# A minibinder against antibiotic biosynthesis monooxygenase from Desulfobacterales

Target sequence: MGILIVKMNVLAEKRKEVWQTINSLTADIKKEQGCVDSGFFQNATDENEILYLTTWTDRNALEAYLKSVKFTVLLGIRSLLRKEPTINICEDESFCRRGGG

Starting binder: MKVTIRRSGNLIFIIFGDSRWVLDLSPEEGTVFIYDEEEKEAFLVSYKKENGEVEISVEPLKQ

Predicted structure:
């Protein structure tokens, strides 16, 4: 299972515009092949920080999304951000497993 | 209301209803007050890092 996290630092005066754009784009991602879950998360301690989280059945599906027009269009919001978005990819199973119980 | 919590590295993703919140766990422990204007609900989120694990408590508040 692949996880994509995109961290965005939004210009304070553009927060409403960013959320409006996000909401208009999010519905289509739920229909992508291999997408298990997706959503935009408000940072509880930073009102100008939004994280985009998506979960995929496998790495190939995630990598196909990263090359897609839909993801490229989503990144168009960078003009509303204070700095370039940070993109991270991780494996879900490394998250909760500890050795020896 | 049902609350779902997911962790990825130092991030805690909190889902309830249509609301989605994220919290950065860079400190070893903390308490954060969250007011969700859309759901008209308040939550107190407490966390503590121990032995490579994180204990998380989410408590609804009547406001």
């Amino acid at each position: 299972m692949g996880i994509l996290i995109v961290k965005m630092n939004v210009l304070a005066e553009k927060r409403k515009e960013v959320w409006q754009t996000i909401n208009s784009l999010t519905a289509d991602i739920k229909k992508e092949q291999g997408c298990v879950d997706s959503g935009f998360f408000q940072n509880a301690t930073d009102e100008n920080e939004i994280l985009y989280l998506t979960t995929w059945t496998d790495r190939n599906a995630l990598e196909a999304y990263l090359k897609s027009v839909k993801f490229t269009v989503l990144l168009g919001i960078r003009s509303l951000l204070r700095k370039e978005p940070t993109i991270n990819i991780c494996e879900d199973e490394s998250f909760c497993r500890r050795g020896g119980g | 209301m049902k609350v779902t919590i997911r962790r990825s590295g130092n991030l805690i993703f909190i889902i309830f209803g249509d609301s989605r919140w994220v919290l950065d766990l860079s400190p070893e422990e903390g308490t954060v007050f969250i007011y969700d204007e859309e759901e008209k609900e308040a939550f107190l989120v407490s966390y503590k890092k121990e032995n490579g694990e994180v204990e998380i408590s989410v408590e609804p508040l009547k406001q």

All structures here are computer-generated, and every effect on binding is predicted from them rather than measured.

## The binder's first, third and fourth strands

The first variant changes Ser8 to Ile on the binder's first strand, where the serine only grazes the target's Ile5, Cys90 and Phe95. The modelled interface improves. Isoleucine rests against the target's Ile3, Leu53 and Glu93, and binder Arg6 gains contact with target Thr55. A branched hydrocarbon probably covers this largely nonpolar patch better than a small hydroxyl does. The variant becomes the parent sequence.

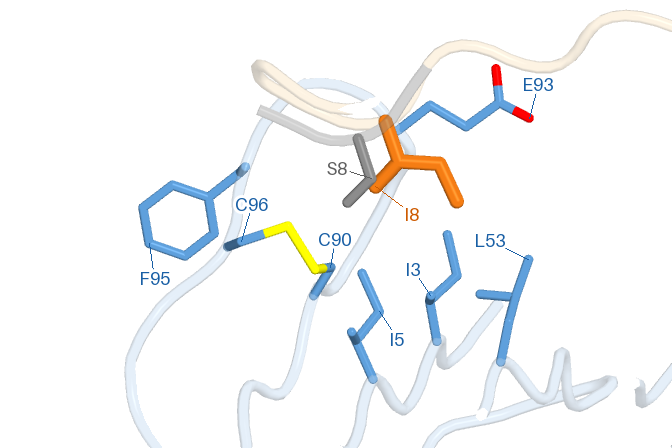
Ser8 to Ile near target Ile3, Leu53 and Glu93, with the old side chain gray, the new one orange and target residues blue. The close-ups each come from a single predicted structure, whose polar contacts are dashed; the description keeps to bonds found in a majority of the models.

Thr31 to Ala alters a fourth-strand residue with no lasting hold on the target. Predicted affinity is essentially unchanged. Alanine is equally uninvolved, which may explain the indifference, although binder Val32 picks up target Ala44. Thr31 stays.

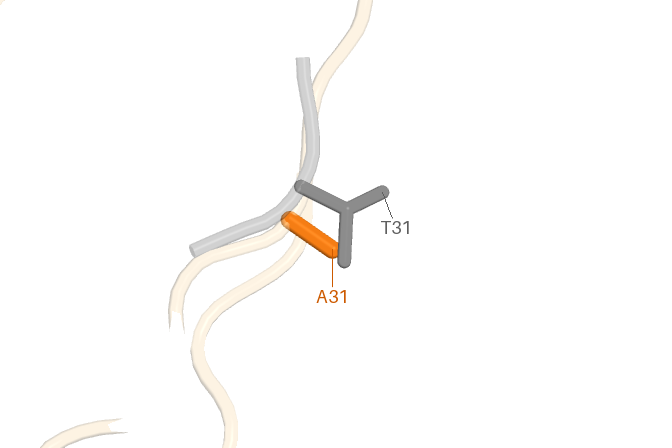
Thr31 to Ala, with no target residue near enough to draw.

On the third strand, Leu23, which brushes the target's Thr45, is changed to Asp. This variant is expected to be a weaker binder. Aspartate reaches target Ala44, while binder Ile34 loses that contact. A carboxylate beside a methyl group may give up water without finding a compensating partner, and the parent sequence keeps leucine.

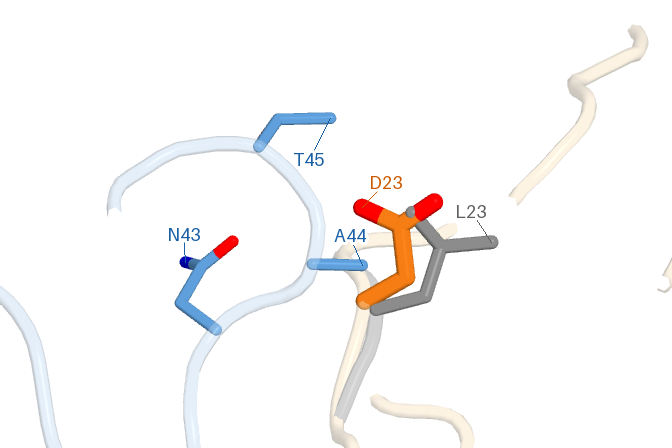
Leu23 to Asp beside target Asn43, Ala44 and Thr45.

The next variant combines Trp21 to Tyr, Glu38 to Lys and Ser57 to Glu. The tryptophan lies against the target's Gln42 and Ala44, while the other two sit away from the interface. Predicted affinity is higher, and all three are carried forward. Tyrosine only skims target Phe41 and Gln42, Lys38 and Glu57 engage nothing on the target, and binder Arg20 loses target Gly39. The contacts do not explain the gain, and no single mutation can claim it.

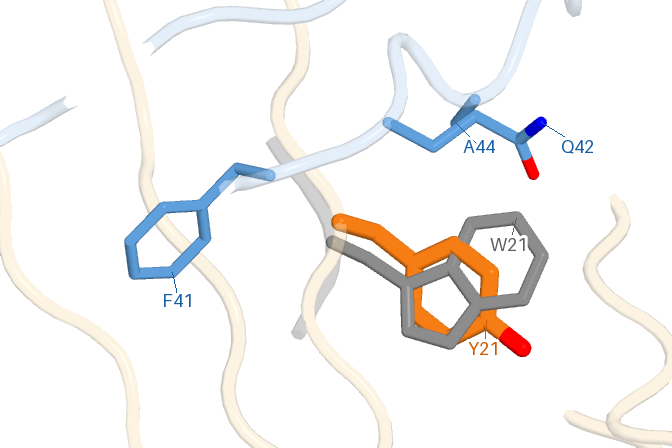
Trp21 to Tyr near target Phe41, Gln42 and Ala44.

## The first loop and the paired strands

Gly9 to Arg adds a long side chain to the loop after the binder's first strand, where glycine makes no consistent target contact. The modelled interface is about as good as before. Arginine forms a backbone hydrogen bond with the target's Glu93 and lies along Ser94, Phe95 and Cys96. The cost of ordering a flexible side chain may cancel these additions. Glycine remains.

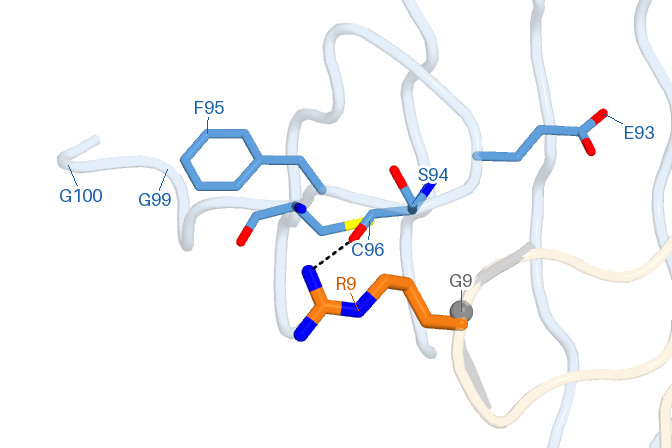
Gly9 to Arg near target Glu93, Ser94, Phe95 and Cys96.

Leu23 to Gly removes a side chain that lightly touches the target's Ala44 and Thr45. The modelled interface deteriorates sharply. Glycine makes no sustained contact, the binder shifts on the target, and its Val32 loses target Thr45. Glycine favors strands poorly and may loosen the segment that pairs with the target, so even a marginal contact residue can matter structurally. The mutation is dropped.

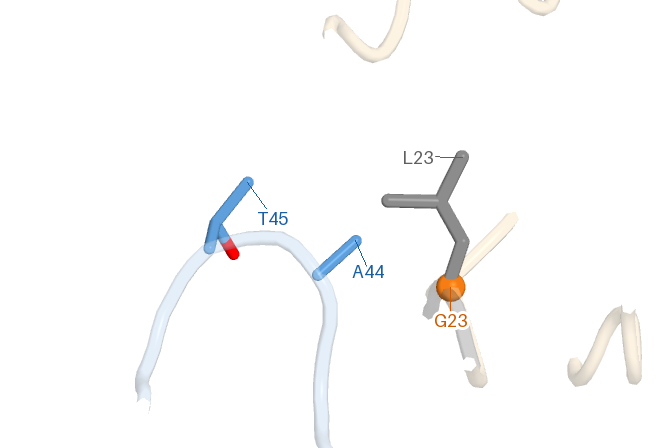
Leu23 to Gly beside target Ala44 and Thr45.

Arg20 to Glu, Tyr21 to Ile and Val22 to Met together rewrite that segment. Arg20 lies over the target's Phe40 and Phe41, close to the like charge of Lys30. Tyr21 skims target Phe41 and Gln42, and Val22 nestles against target Phe41, Asn43 and Leu51. The backbones of positions 20 and 22 both hydrogen-bond to target Gln42, and 22 also to Ala44.

Predicted affinity is much lower, and the variant is set aside. The backbone bonds survive and Ile21 reaches target Ala44, but Glu20 loses target Phe40 and Met22 loses Phe41. The binder's Leu11, Val32 and Ile34 also lose contacts. Poorer side-chain fit seems to outweigh any relief of charge repulsion.

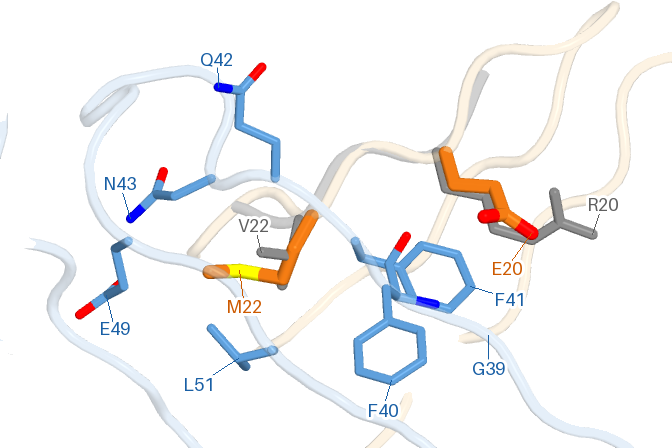
Val22 to Met and Arg20 to Glu near target Phe40, Phe41, Gln42 and Leu51.

## The flanks and the nonpolar face of the target's sheet

Another variant joins Arg6 to Lys, Leu23 to Phe and Ile34 to Asn. Arg6 hydrogen-bonds to the target's Thr55, Leu23 brushes its Ala44 and Thr45, and Ile34 leans on its Ala44. The combination is expected to reduce affinity greatly and is discarded. Phe23 meets target Ala44, but Lys6 lacks the hydrogen bond and Asn34 retains only a faint contact. Either loss could contribute.

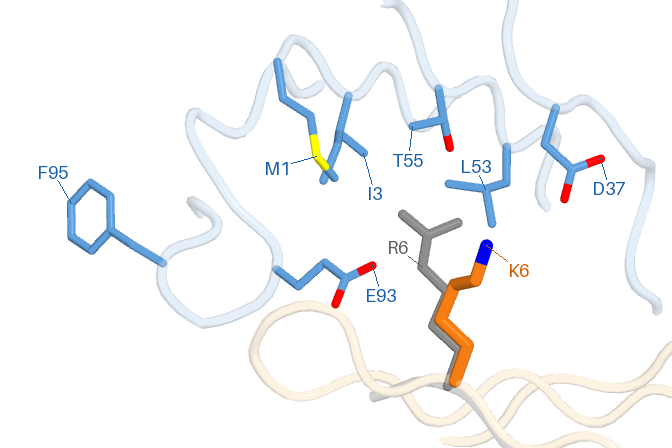
Arg6 to Lys near target Asp37, Thr55 and Glu93.

Ile8 to Ser restores the starting residue, removing the side chain that covers the target's Ile3 and Leu53. This is expected to be a much weaker binder, and no reliable binding arrangement emerges. The result supports a need for nonpolar bulk here, so isoleucine stays.

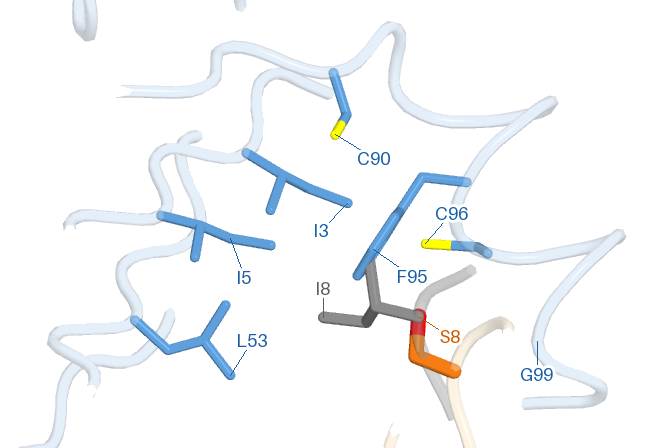
Ile8 to Ser near target Ile3, Ile5 and Leu53.

On the binder's second strand, Ile15 rests on the target's Phe41 and is changed to Met. Predicted affinity holds roughly level. Methionine covers the same ring, while binder Tyr21 gains target Gln42 and binder Phe13 loses target Ile5. Either hydrophobic side chain appears adequate, and the parent sequence is retained.

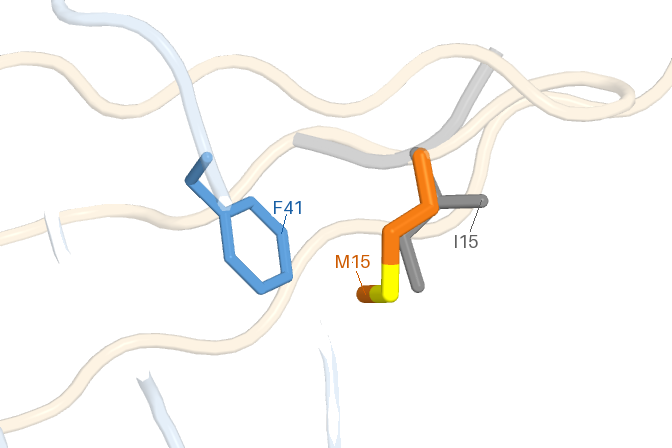
Ile15 to Met beside target Phe41.

Ile8 to Tyr is paired with Ile34 to Glu, replacing the residues that contact the target's Ile3 and Leu53 and its Ala44, respectively. The modelled interface deteriorates severely, and the binder's placement becomes too uncertain to read contacts. The ring may be too large, or the charge unwelcome beside alanine; this variant cannot separate the two. Neither is kept.

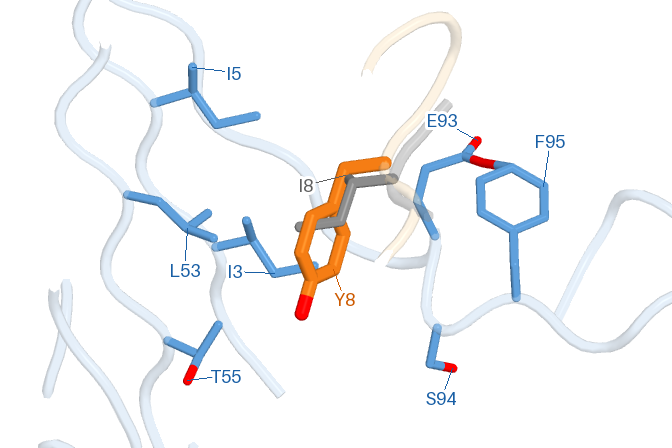
Ile8 to Tyr near target Ile3, Ile5, Leu53 and Glu93.

Thr4 to Arg, Leu11 to Tyr and Pro27 to Glu come next. Of these binder residues only Leu11, on the second strand, engages the target, at Leu51. The set is expected to enhance affinity and enters the parent sequence. Tyrosine spans target Ile5 as well as Leu51, while Arg4 and Glu27 stay clear of the interface. Broader nonpolar coverage is a plausible reason, though the tyrosine is never tested alone.

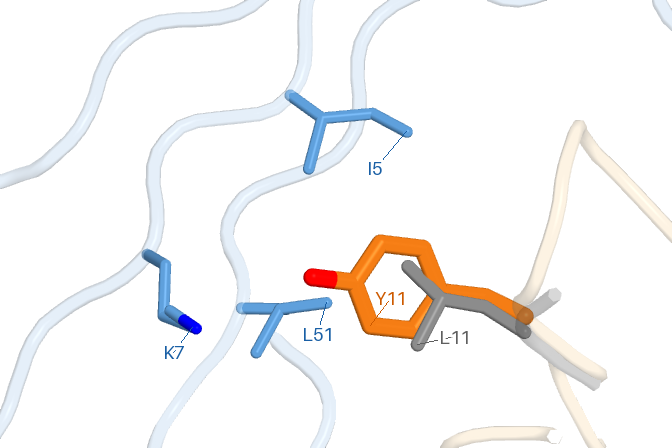
Leu11 to Tyr near target Ile5, Lys7 and Leu51.

The following variant carries Ile8 to Val and Leu23 to Phe. In the parent sequence, Ile8 contacts the target's Ile3, Ile5, Leu53 and Glu93, and Leu23 contacts its Ala44. The modelled interface improves, and both mutations are adopted. Valine keeps all those partners except Leu53, while phenylalanine only grazes target Asn43 and Thr45. These thinner contacts offer no clear explanation. Phe23 is evidently acceptable here, which suggests that the earlier loss with Lys6 and Asn34 owed more to those mutations.

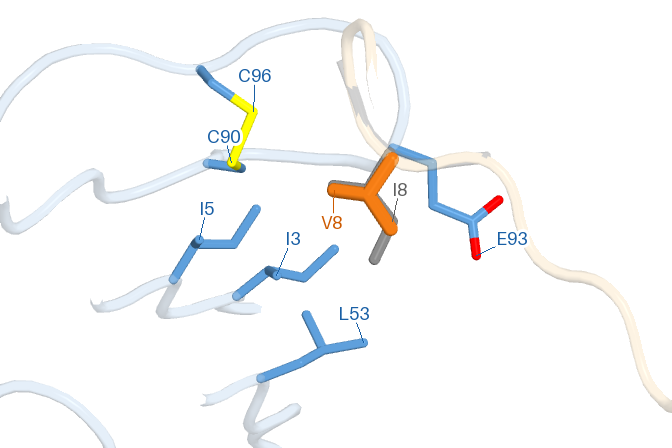
Ile8 to Val near target Ile3, Ile5, Leu53 and Glu93.

## Around the target's Glu93 and Phe41

Gly9 to Arg returns in the new parent sequence, where the glycine backbone now hydrogen-bonds to the target's Glu93. This time predicted affinity is far lower, so glycine stays. Arginine contacts target Cys90 and lacks the backbone bond. The binder's Arg20, Val32 and Ile34 lose contacts, and its Asp24 approaches the like-charged target Glu49. A mutation that was neutral earlier now seems to disrupt an established fit.

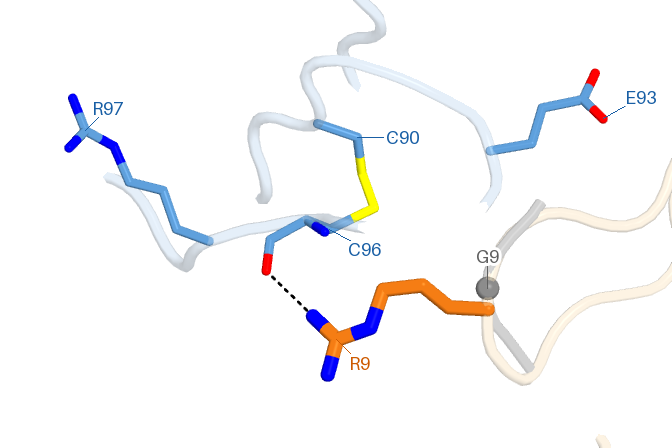
Gly9 to Arg near target Cys90, Glu93 and Cys96.

Phe13 to Tyr, Arg20 to Leu and Phe33 to Met are made together. Phe13 sits among the target's Ile5, Phe41, Leu51 and Leu53. Arg20 runs along target Gly39 to Phe41 and bonds to the Gln42 backbone, while Phe33 hardly reaches target Ala44. The variant is expected to be a far weaker binder and is not retained. With no dependable model of the complex, a buried tyrosine hydroxyl and the loss of arginine's long reach are only possible causes.

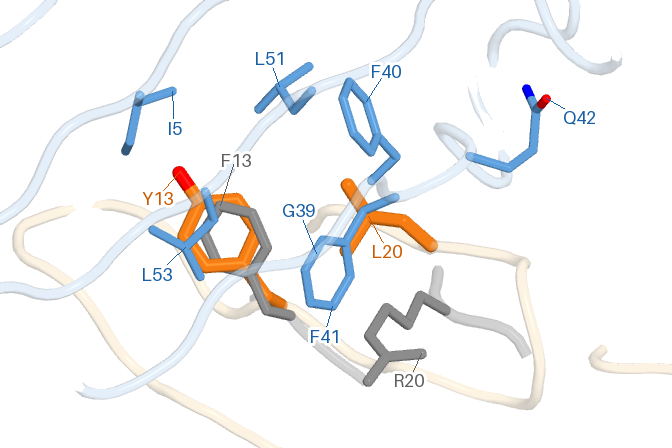
Arg20 to Leu and Phe13 to Tyr, laid onto the parent's pose, near target Ile5, Phe40, Phe41, Leu51 and Leu53.

Arg6 to Met replaces a side chain that hydrogen-bonds to the target's Thr55 and forms a salt bridge with its Glu93. The mutation is expected to reduce affinity. Methionine lies against target Leu53 and Glu93 but makes neither polar interaction, and nonpolar contact apparently cannot compensate. Arginine is kept.

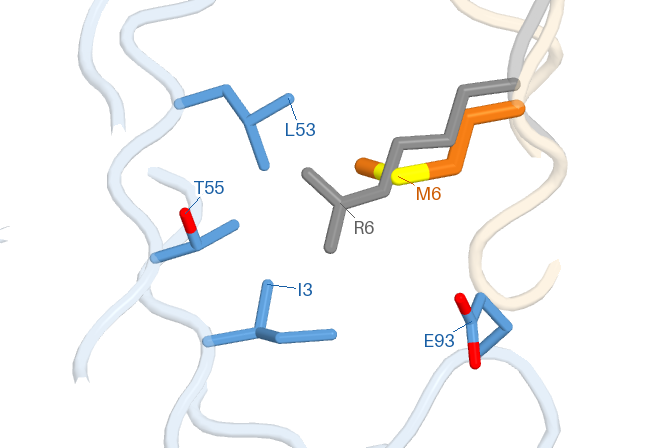
Arg6 to Met near target Leu53, Thr55 and Glu93.

Val8 to Ile, Gly9 to Arg and Lys48 to Arg form a further variant. Val8 contacts the target's Ile3, Ile5 and Glu93, Gly9 bonds to the Glu93 backbone, and Lys48 lies outside the interface. The modelled interface deteriorates, and the variant is dropped. Ile8 trades target Glu93 for Leu53, Arg9 merely brushes target Ser94, and Arg48 remains uninvolved. Binder Val32 and Ile34 again lose their contacts, and binder Asp24 again nears target Glu49. This echo of the preceding Gly9 to Arg variant points toward Arg9.

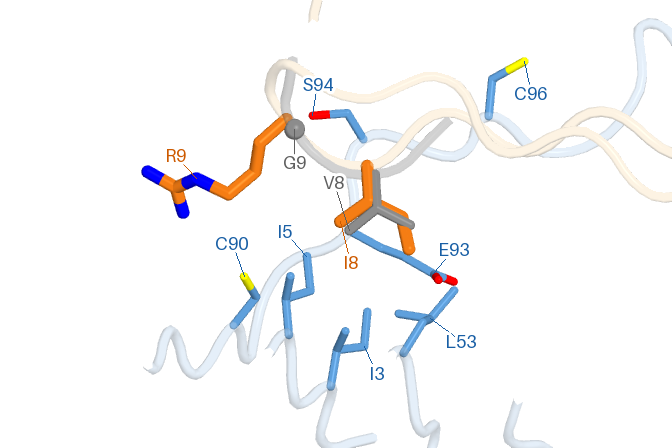
Val8 to Ile and Gly9 to Arg near target Ile3, Ile5, Leu53, Glu93 and Ser94.

## What the target asks of a binder

The best design is the parent sequence established by Ile8 to Val and Leu23 to Phe. It also carries Arg4, Tyr11, Tyr21, Glu27, Lys38 and Glu57. Its interface is modelled with confidence, and its predicted affinity is far higher than the starting binder's.

Final binder: MKVRIRRVGNYIFIIFGDSRYVFDLSEEEGTVFIYDEKEKEAFLVSYKKENGEVEIEVEPLKQ

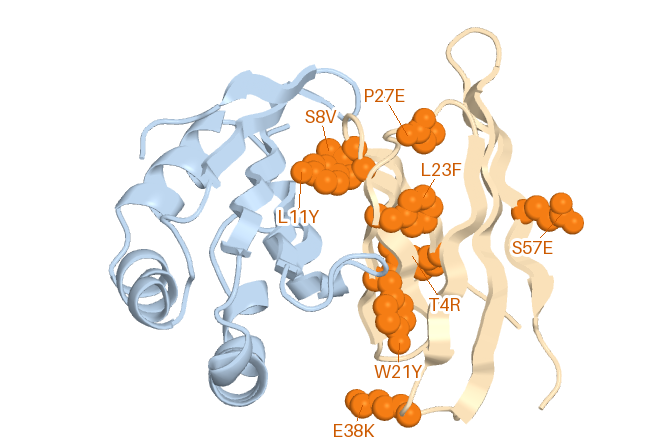
The final complex, with the target pale blue, the binder pale orange and side chains that differ from the start as orange spheres.

The predictions favor a binder strand that pairs, through Arg20 and Val22, with the target's backbone at Gln42 and Ala44. Beside it, the target's Ile3, Ile5, Phe41, Leu51 and Leu53 call for hydrophobic cover from the binder: valine or isoleucine at 8, tyrosine at 11, phenylalanine at 13 and isoleucine or methionine at 15. Binder Val32 and Ile34 cover the target's loop at Ala44 and Thr45, with leucine or phenylalanine at 23 nearby. On the other flank, the models prefer binder Arg6 for target Thr55 and Glu93, and binder Gly9 once its backbone bonds to Glu93.

The predictions argue against serine at binder position 8, glycine or aspartate at 23, methionine at 6 and, in the final setting, arginine at 9. Replacing Phe13, Arg20 or Val22, putting a polar residue at 34, or using Lys6 or Tyr8 also looks risky, although that evidence comes only from combined mutations.